# A minibinder against an Erwinia tracheiphila phage protein

The target was a phage protein from Erwinia tracheiphila, or possibly one domain of it. Its binding site lay where strands met a helical surface.

Target sequence: MPAKLLMKEILQVTPDSKAELVIWEVDPAVKTSNHKYKYRLAYIVSNTCVVRYDNEAGKGDHKHIGDTEVKTIFTTVQQLLKDFWTDVKIFQR

Starting binder, 69 residues: QFSRNARALIRIVYLLMKLEGDRSAEAFKERLKDAVPPNMAEEHTELFSLSEEELKEAFAEVEKEEREQ

The predicted pose of the binder on its target:
Amino acid sequence: MPAKLLMKEILQVTPDSKAELVIWEVDPAVKTSNHKYKYRLAYIVSNTCVVRYDNEAGKGDHKHIGDTEVKTIFTTVQQLLKDFWTDVKIFQR
Amino acid sequence: QFSRNARALIRIVYLLMKLEGDRSAEAFKERLKDAVPPNMAEEHTELFSLSEEELKEAFAEVEKEEREQ
């Protein structure tokens, strides 16, 4: 099944933290999602992933904030990124 | 020349604009404000002052990279 890479970026957010952003366009869609994207957005502070948005592992669209897993609703890639950065802001000093 | 972070931000915003179908300089600046945390925007103020010509050149480079993948 072919997948088209749309985004694969690593951003150095602070000296001790980074964001890793990967988005694929996939056909067929991920089984538990009603849209054509497969993604993993991760904010990592000193080797610990503290915020993650993904729709992998058969769980549909969801996020991890520390040890808490929460179901999310996907609308657009722009909104996905905006939501991700909103949660990242909580962990920035 | 742009830093590694700045080039990544350009690619991110280019994708967002392509998905929305608007490649104007105003759209770039609006999407850049939404695409990054505020502290990162402060670190990359040069992106907010790109001329229309500079932006066209940056997007052309992103398109070339996409074709070579």
């Amino acid at each position: 099944m072919p997948a088209k890479l749309l985004m694969k970026e690593i951003l150095q957010v602070t000296p001790d933290s980074k964001a890793e952003l990967v988005i694929w366009e996939v056909d067929p869609a991920v089984k538990t999602s009603n849209h054509k994207y497969k993604y993993r957005l991760a904010y990592i502070v000193s080797n610990t992933c503290v915020v993650r948005y993904d729709n992998e592992a058969g769980k549909g669209d969801h996020k991890h904030i520390g040890d808490t897993e929460v179901k999310t609703i996907f609308t657009t890639v722009q909104q996905l990124l905006k939501d991700f950065w909103t949660d990242v802001k909580i962990f920035q000093r | 020349q742009f830093s590694r972070n700045a080039r990544a931000l350009i690619r991110i915003v280019y994708l967002l604009m392509k998905l929305e179908g608007d490649r104007s300089a105003e759209a770039f600046k609006e999407r850049l404000k939404d695409a990054v945390p505020p502290n990162m925007a402060e670190e990359h103020t040069e992106l907010f002052s790109l001329s229309e010509e500079e932006l066209k050149e940056a997007f052309a480079e992103v398109e070339k990279e996409e074709r070579e993948q």

On the target, the strands offered hydrophobic L6, M7, L11 and V13 alongside E9, Q12 and Y37, while the helical side offered V77, Q78, L81, K82, W85 and Q92. The binder approached with helix 1, helix 2 and the following loop.

All structures and changes in binding described here were predicted, not measured. Substitutions always refer to the binder, and each variant was compared with its parent, the best design up to that point.

## Helix 1 and its surroundings

The first variant was A8Y/L16A/L19V/E43K. Binder A8 had rested against target E9, L16 against target V77, Q78 and L81, and L19 against target V77, while E43 made no lasting contact. Computed binding went down. Y8 and V19 kept their partners, with V19 adding target Y37, but A16 made only a backbone hydrogen bond to target Q78. Shortening that leucine probably left hydrophobic surface uncovered.

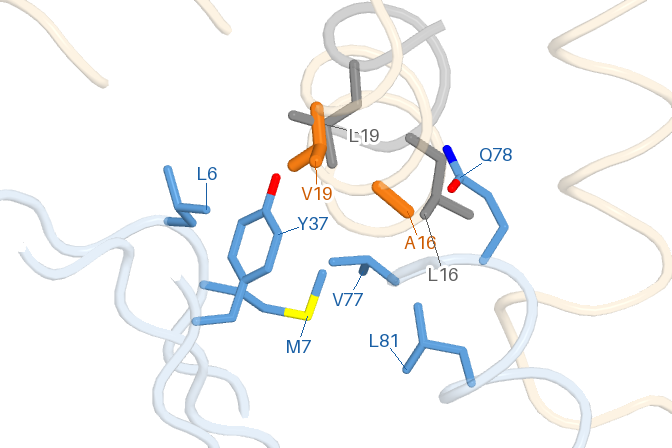
L16A and L19V near target Y37, V77, Q78 and L81, with old side chains gray, new ones orange and target residues blue. Throughout, dashed lines are the polar contacts of just the one model drawn; only those that persist from model to model count as bonds in the text.

R7M/K33A/E42K replaced residues with no steady hold on the target. Computed binding stayed about level, and the parent was kept. The new residues made no steady contacts either, suggesting that these positions mattered little to the interface.

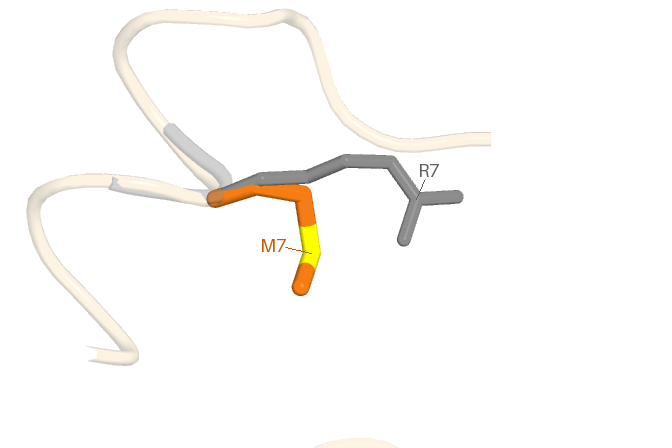
R7M, with no target residue close enough to draw.

In A8R/R11H/D34T/P37R, binder A8 had touched target E9, R11 had formed a salt bridge with it, D34 had hydrogen-bonded to target Q78, and P37 had lain against target W85. Computed binding went down sharply. The binder could not be placed with confidence, so no new contacts could be read. Disturbing several anchors together may have been too much.

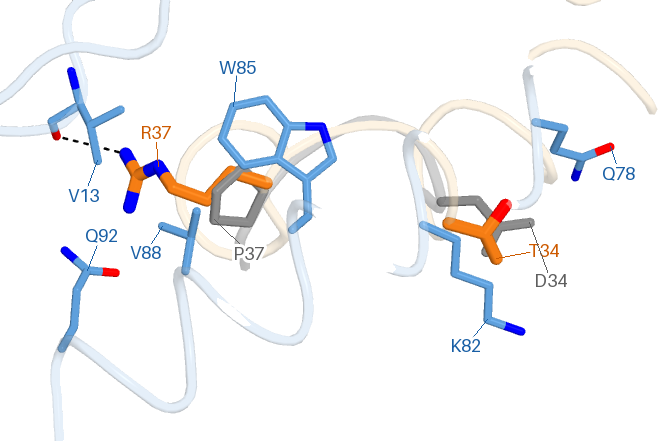
P37R and D34T with target Q78, K82, W85 and V88.

R11N/I12K/L19E/E43K altered the salt bridge to target E9, the isoleucine covering target M7, E9 and L11, the leucine on target V77, and the noncontacting E43. Computed binding went down. The binder shifted, K12 took over the salt bridge, and N11, E19 and K43 found no steady partners. An ion pair was probably a poor exchange for the isoleucine's hydrophobic packing.

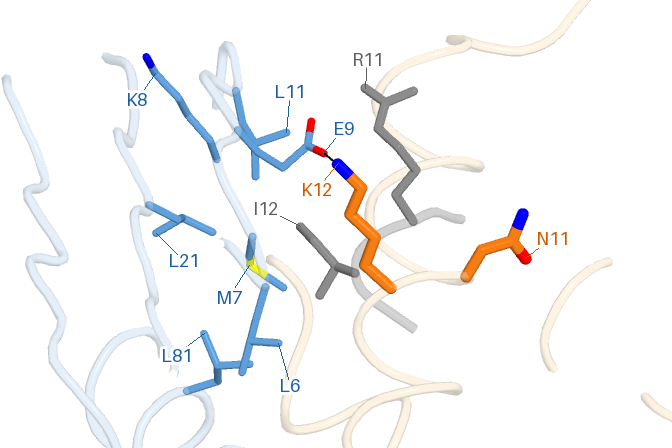
I12K and R11N with target M7, E9 and L11.

## The loop beside target V13

Before L19Q/N39I, binder L19 had touched target V77, and N39 had hydrogen-bonded to target Q92 and the backbone of target V13. Computed binding hardly moved, so the parent stayed. I39 leaned against target Q92, while Q19 had no steady partner. The asparagine's hydrogen bonds seemed dispensable, perhaps because water could satisfy the same groups.

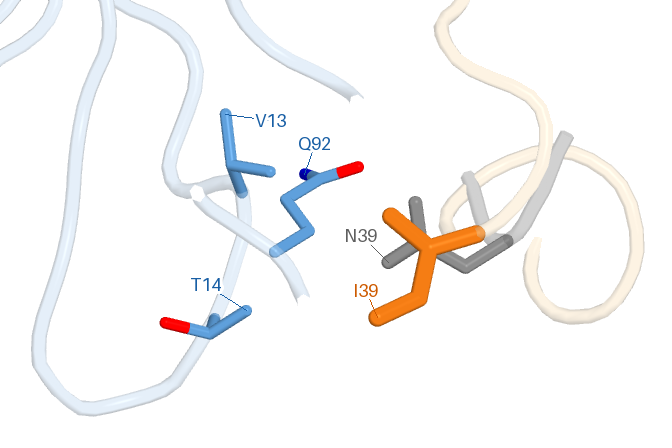
N39I beside target V13, T14 and Q92.

R23Y/N39I/M40F replaced the same asparagine, the noncontacting R23, and M40, which had lain on target L11 and V13. Computed binding went up, and this variant became the parent. F40 kept the methionine's partners and also reached target W85, whereas I39 only grazed target V13 and Q92 and Y23 made no steady contact. A rigid ring bridging strand and helix was the likeliest explanation, though it was not tested alone.

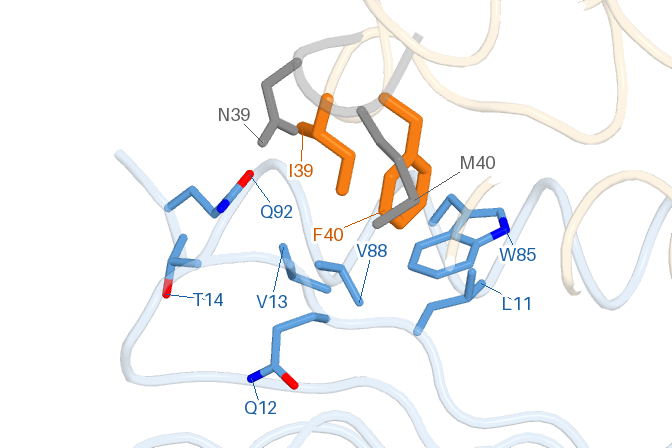
M40F and N39I with target L11, V13, W85 and Q92.

N5S/I39V shortened two side chains. Binder N5 had touched target L11 and Q12 and hydrogen-bonded to the latter's backbone, while I39 had brushed target V13 and Q92. Computed binding went down. S5 lost its grip and V39 only skimmed target V13. Serine was probably too short to reach the strand's backbone.

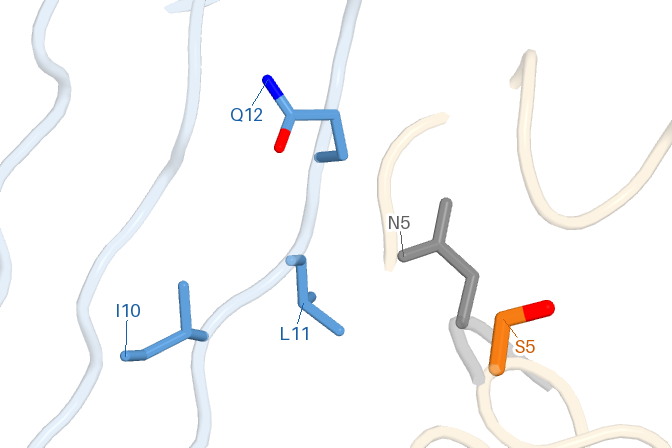
N5S near target I10, L11 and Q12.

## Across the helical side and the loop

In R4K/L19Q/A35V/H44L, binder L19 had rested on target V77, and the backbone of A35 had hydrogen-bonded to target W85. R4 and H44 had no steady partners. Computed binding went up, and all four substitutions were carried forward. V35 nestled against target Q78 and L81, Q19 hydrogen-bonded to target Y37, and binder D34 gained a salt bridge to target K82. K4 and L44 made no steady contacts. Valine may have filled space that alanine left open, but the credit could not be divided.

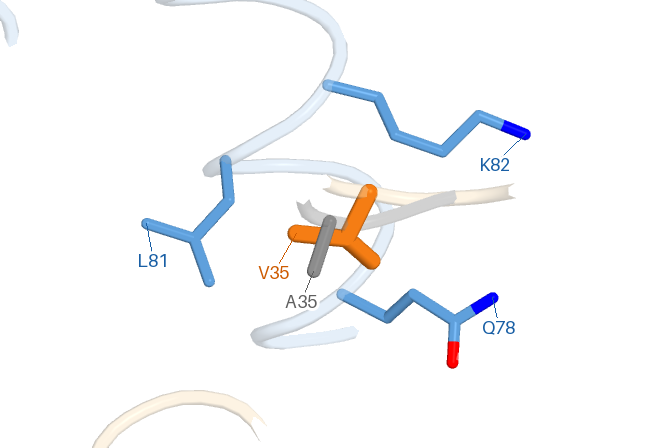
A35V with target Q78, L81 and K82.

I39T/F40W changed the loop, where binder I39 now lay against target V13 and Q92, and F40 against target L11, V13 and W85. Computed binding went down steeply. T39 made only glancing contact. W40 hydrogen-bonded to the backbone of target Q12 and V13 but did not pack against target W85, and binder D34 lost its salt bridge. The larger ring may have fitted differently and unsettled helix 2.

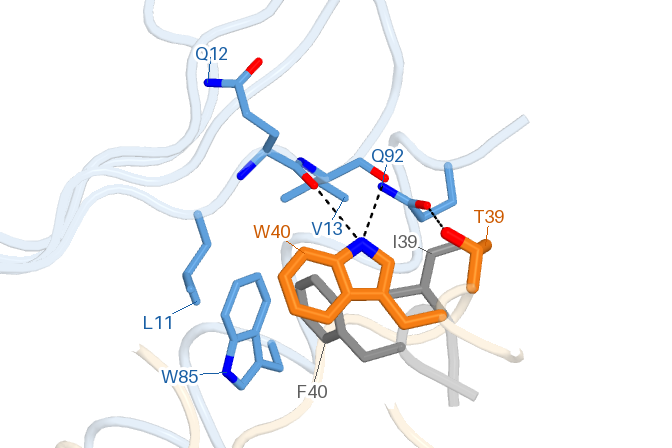
F40W and I39T with target L11, Q12, V13 and W85.

Q19L/Y23R/I39N/F40M restored four starting residues. Binder Q19 had bonded to target Y37, Y23 had been free of the target, and I39 and F40 had covered the area around target V13. Computed binding went down by a wide margin. L19 returned to target V77 and N39 bonded to target Q92, but M40 packed only on target L11. Reduced hydrophobic cover by the loop was a plausible cause, and keeping V35 did not make up for the reversions.

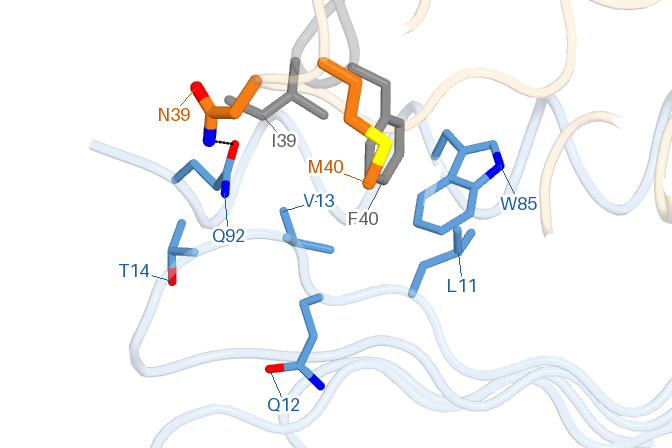
F40M and I39N with target L11, V13, W85 and Q92.

With Q19A/V35E, the residues replaced had hydrogen-bonded to target Y37 and packed against target Q78 and L81, respectively. Computed binding went down. A19 had no steady partner. E35 bonded to target Q78 but left target L81, and binder D34 lost its own bond to Q78. A carboxylate probably suited this partly hydrophobic spot less than valine did.

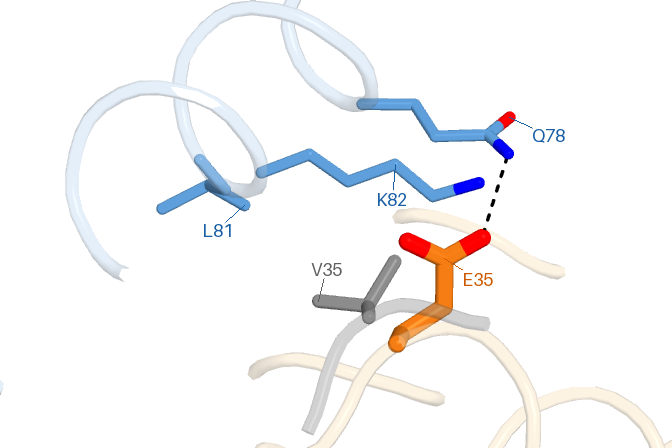
V35E with target Q78, L81 and K82.

## The target's strand edge and Q78

N5F/R11H replaced the binder residues that had bonded to the backbone of target Q12 and to the charged side chain of target E9. The result was a large drop in computed binding. The binder moved, with F5 settling on target M7, E9 and L11, and H11 on target L6. Phenylalanine cannot make asparagine's side-chain hydrogen bond, and histidine is short and mostly neutral, so helix 1 probably lost the anchors that set its position.

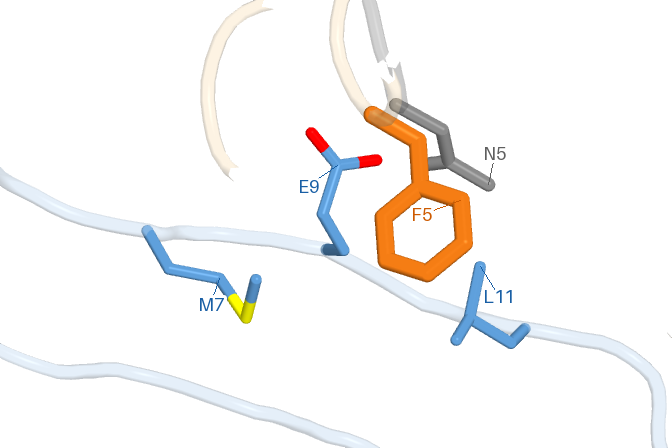
N5F with target M7, E9 and L11, the old binder laid onto the new pose.

In E20A/R31L, binder E20 had lacked a steady partner, and R31 had hydrogen-bonded to target Q78. Computed binding went up, making this the new parent. A20 made no steady contact and L31 only brushed target Q78, so the contacts did not explain the gain. Alanine's preference for helices might have helped.

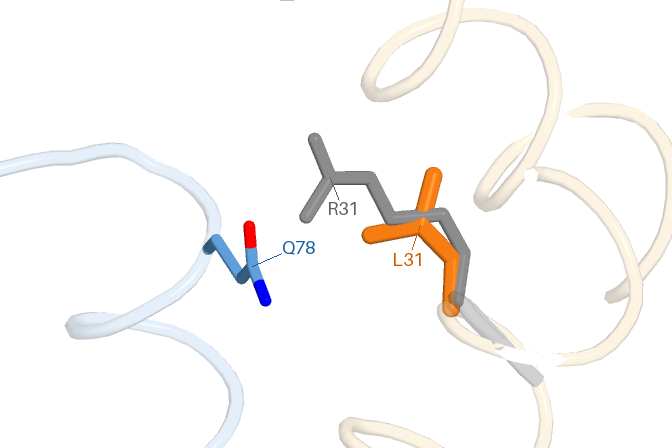
R31L beside target Q78.

## Around target L11

L9K/F40H changed two binder residues that had lain on target L11, with F40 also spanning target V13 and W85. Computed binding went down sharply. K9 still touched target L11, but H40 merely grazed target Q12 and V13. Both replacements were more polar and probably covered this hydrophobic surface less well.

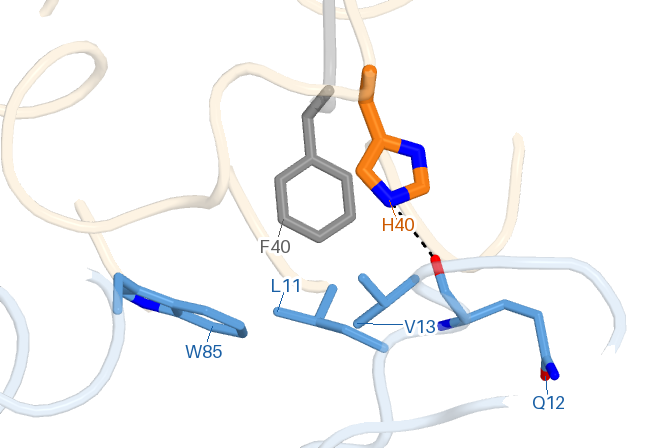
F40H with target L11, Q12, V13 and W85.

A8Y/F40H replaced the same phenylalanine along with binder A8, which had sat against target E9 and L11. Computed binding went a long way down. Y8 kept those partners, but H40 had no steady contact, and binder N5 and L9 came off target L11. Tyrosine may have crowded helix 1, while the shared F40H suggested that an aromatic ring alone was not enough.

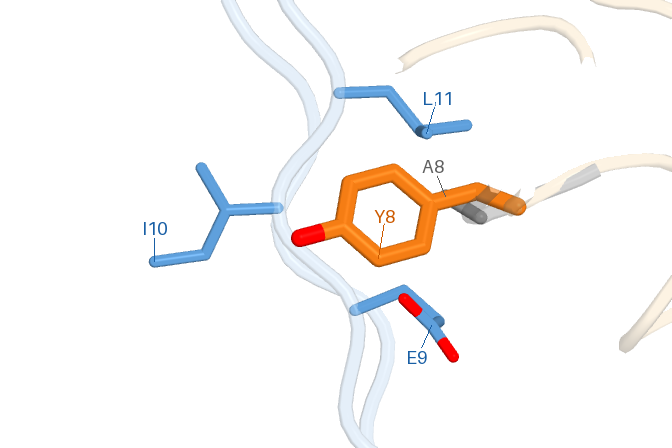
A8Y with target E9, I10 and L11.

R11M/Q19Y/D34S/F40D replaced the binder's salt bridges to target E9 and K82, the glutamine on target Y37 and V77, and the loop's phenylalanine. Computed binding went down heavily. M11 still touched target E9, S34 bonded to target Q78, and Y19 lay on target L6 and Y37, but D40 had no steady partner. Losing the ion pairs and placing a charge near hydrophobic surface probably both contributed.

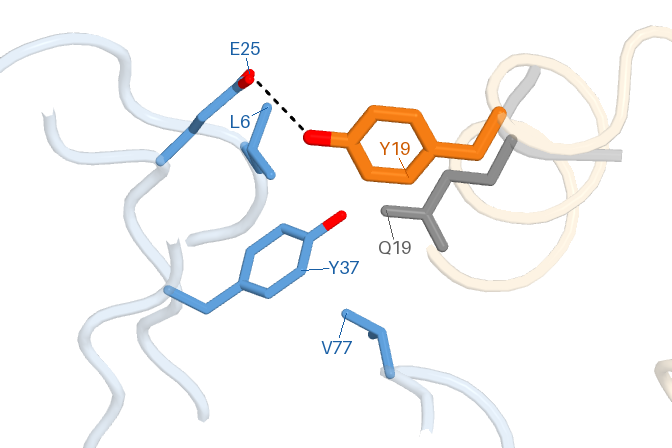
Q19Y with target L6, Y37 and V77.

## The whole interface

The best design was the E20A/R31L variant, which also carried R4K/L19Q/R23Y/A35V/N39I/M40F/H44L. Its computed binding was far above that of the start, and its interface was predicted with confidence.

Final binder: QFSKNARALIRIVYLLMKQAGDYSAEAFKELLKDVVPPIFAEELTELFSLSEEELKEAFAEVEKEEREQ

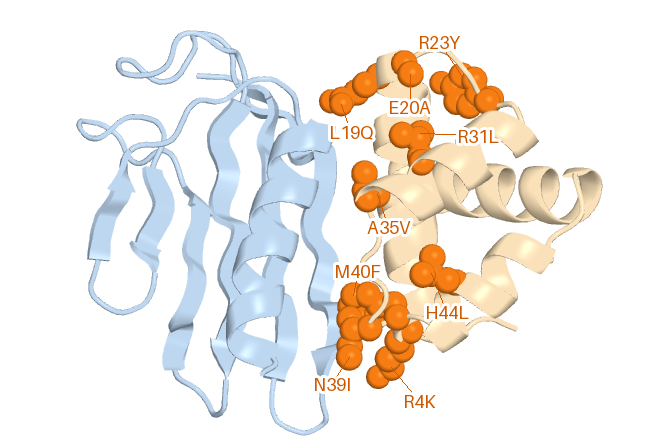
The final complex, with the target pale blue, the binder pale orange and side chains that differ from the start as orange spheres.

Because substitutions always came in groups, the preferences at individual positions remained inferences. The predictions favored a hydrophobic center: binder L9, I12 and L15 over target L6, M7 and L11, a small residue at binder position 8, and L16 and V35 against the target's helical side. In the loop, they favored P37 on target W85 and phenylalanine at position 40, spanning target L11, V13 and W85. Position 39 accepted isoleucine or asparagine.

Around this center, they favored polar side chains with specific partners: binder N5 for the backbone of target Q12, R11 for target E9, Q19 for target Y37, and D34 for target Q78 and K82. They argued against bulk at binder positions 5 and 8, shortening 5 or 16, giving up R11, placing charges at 9, 12 or 35, and putting a smaller, larger or more polar side chain in place of F40.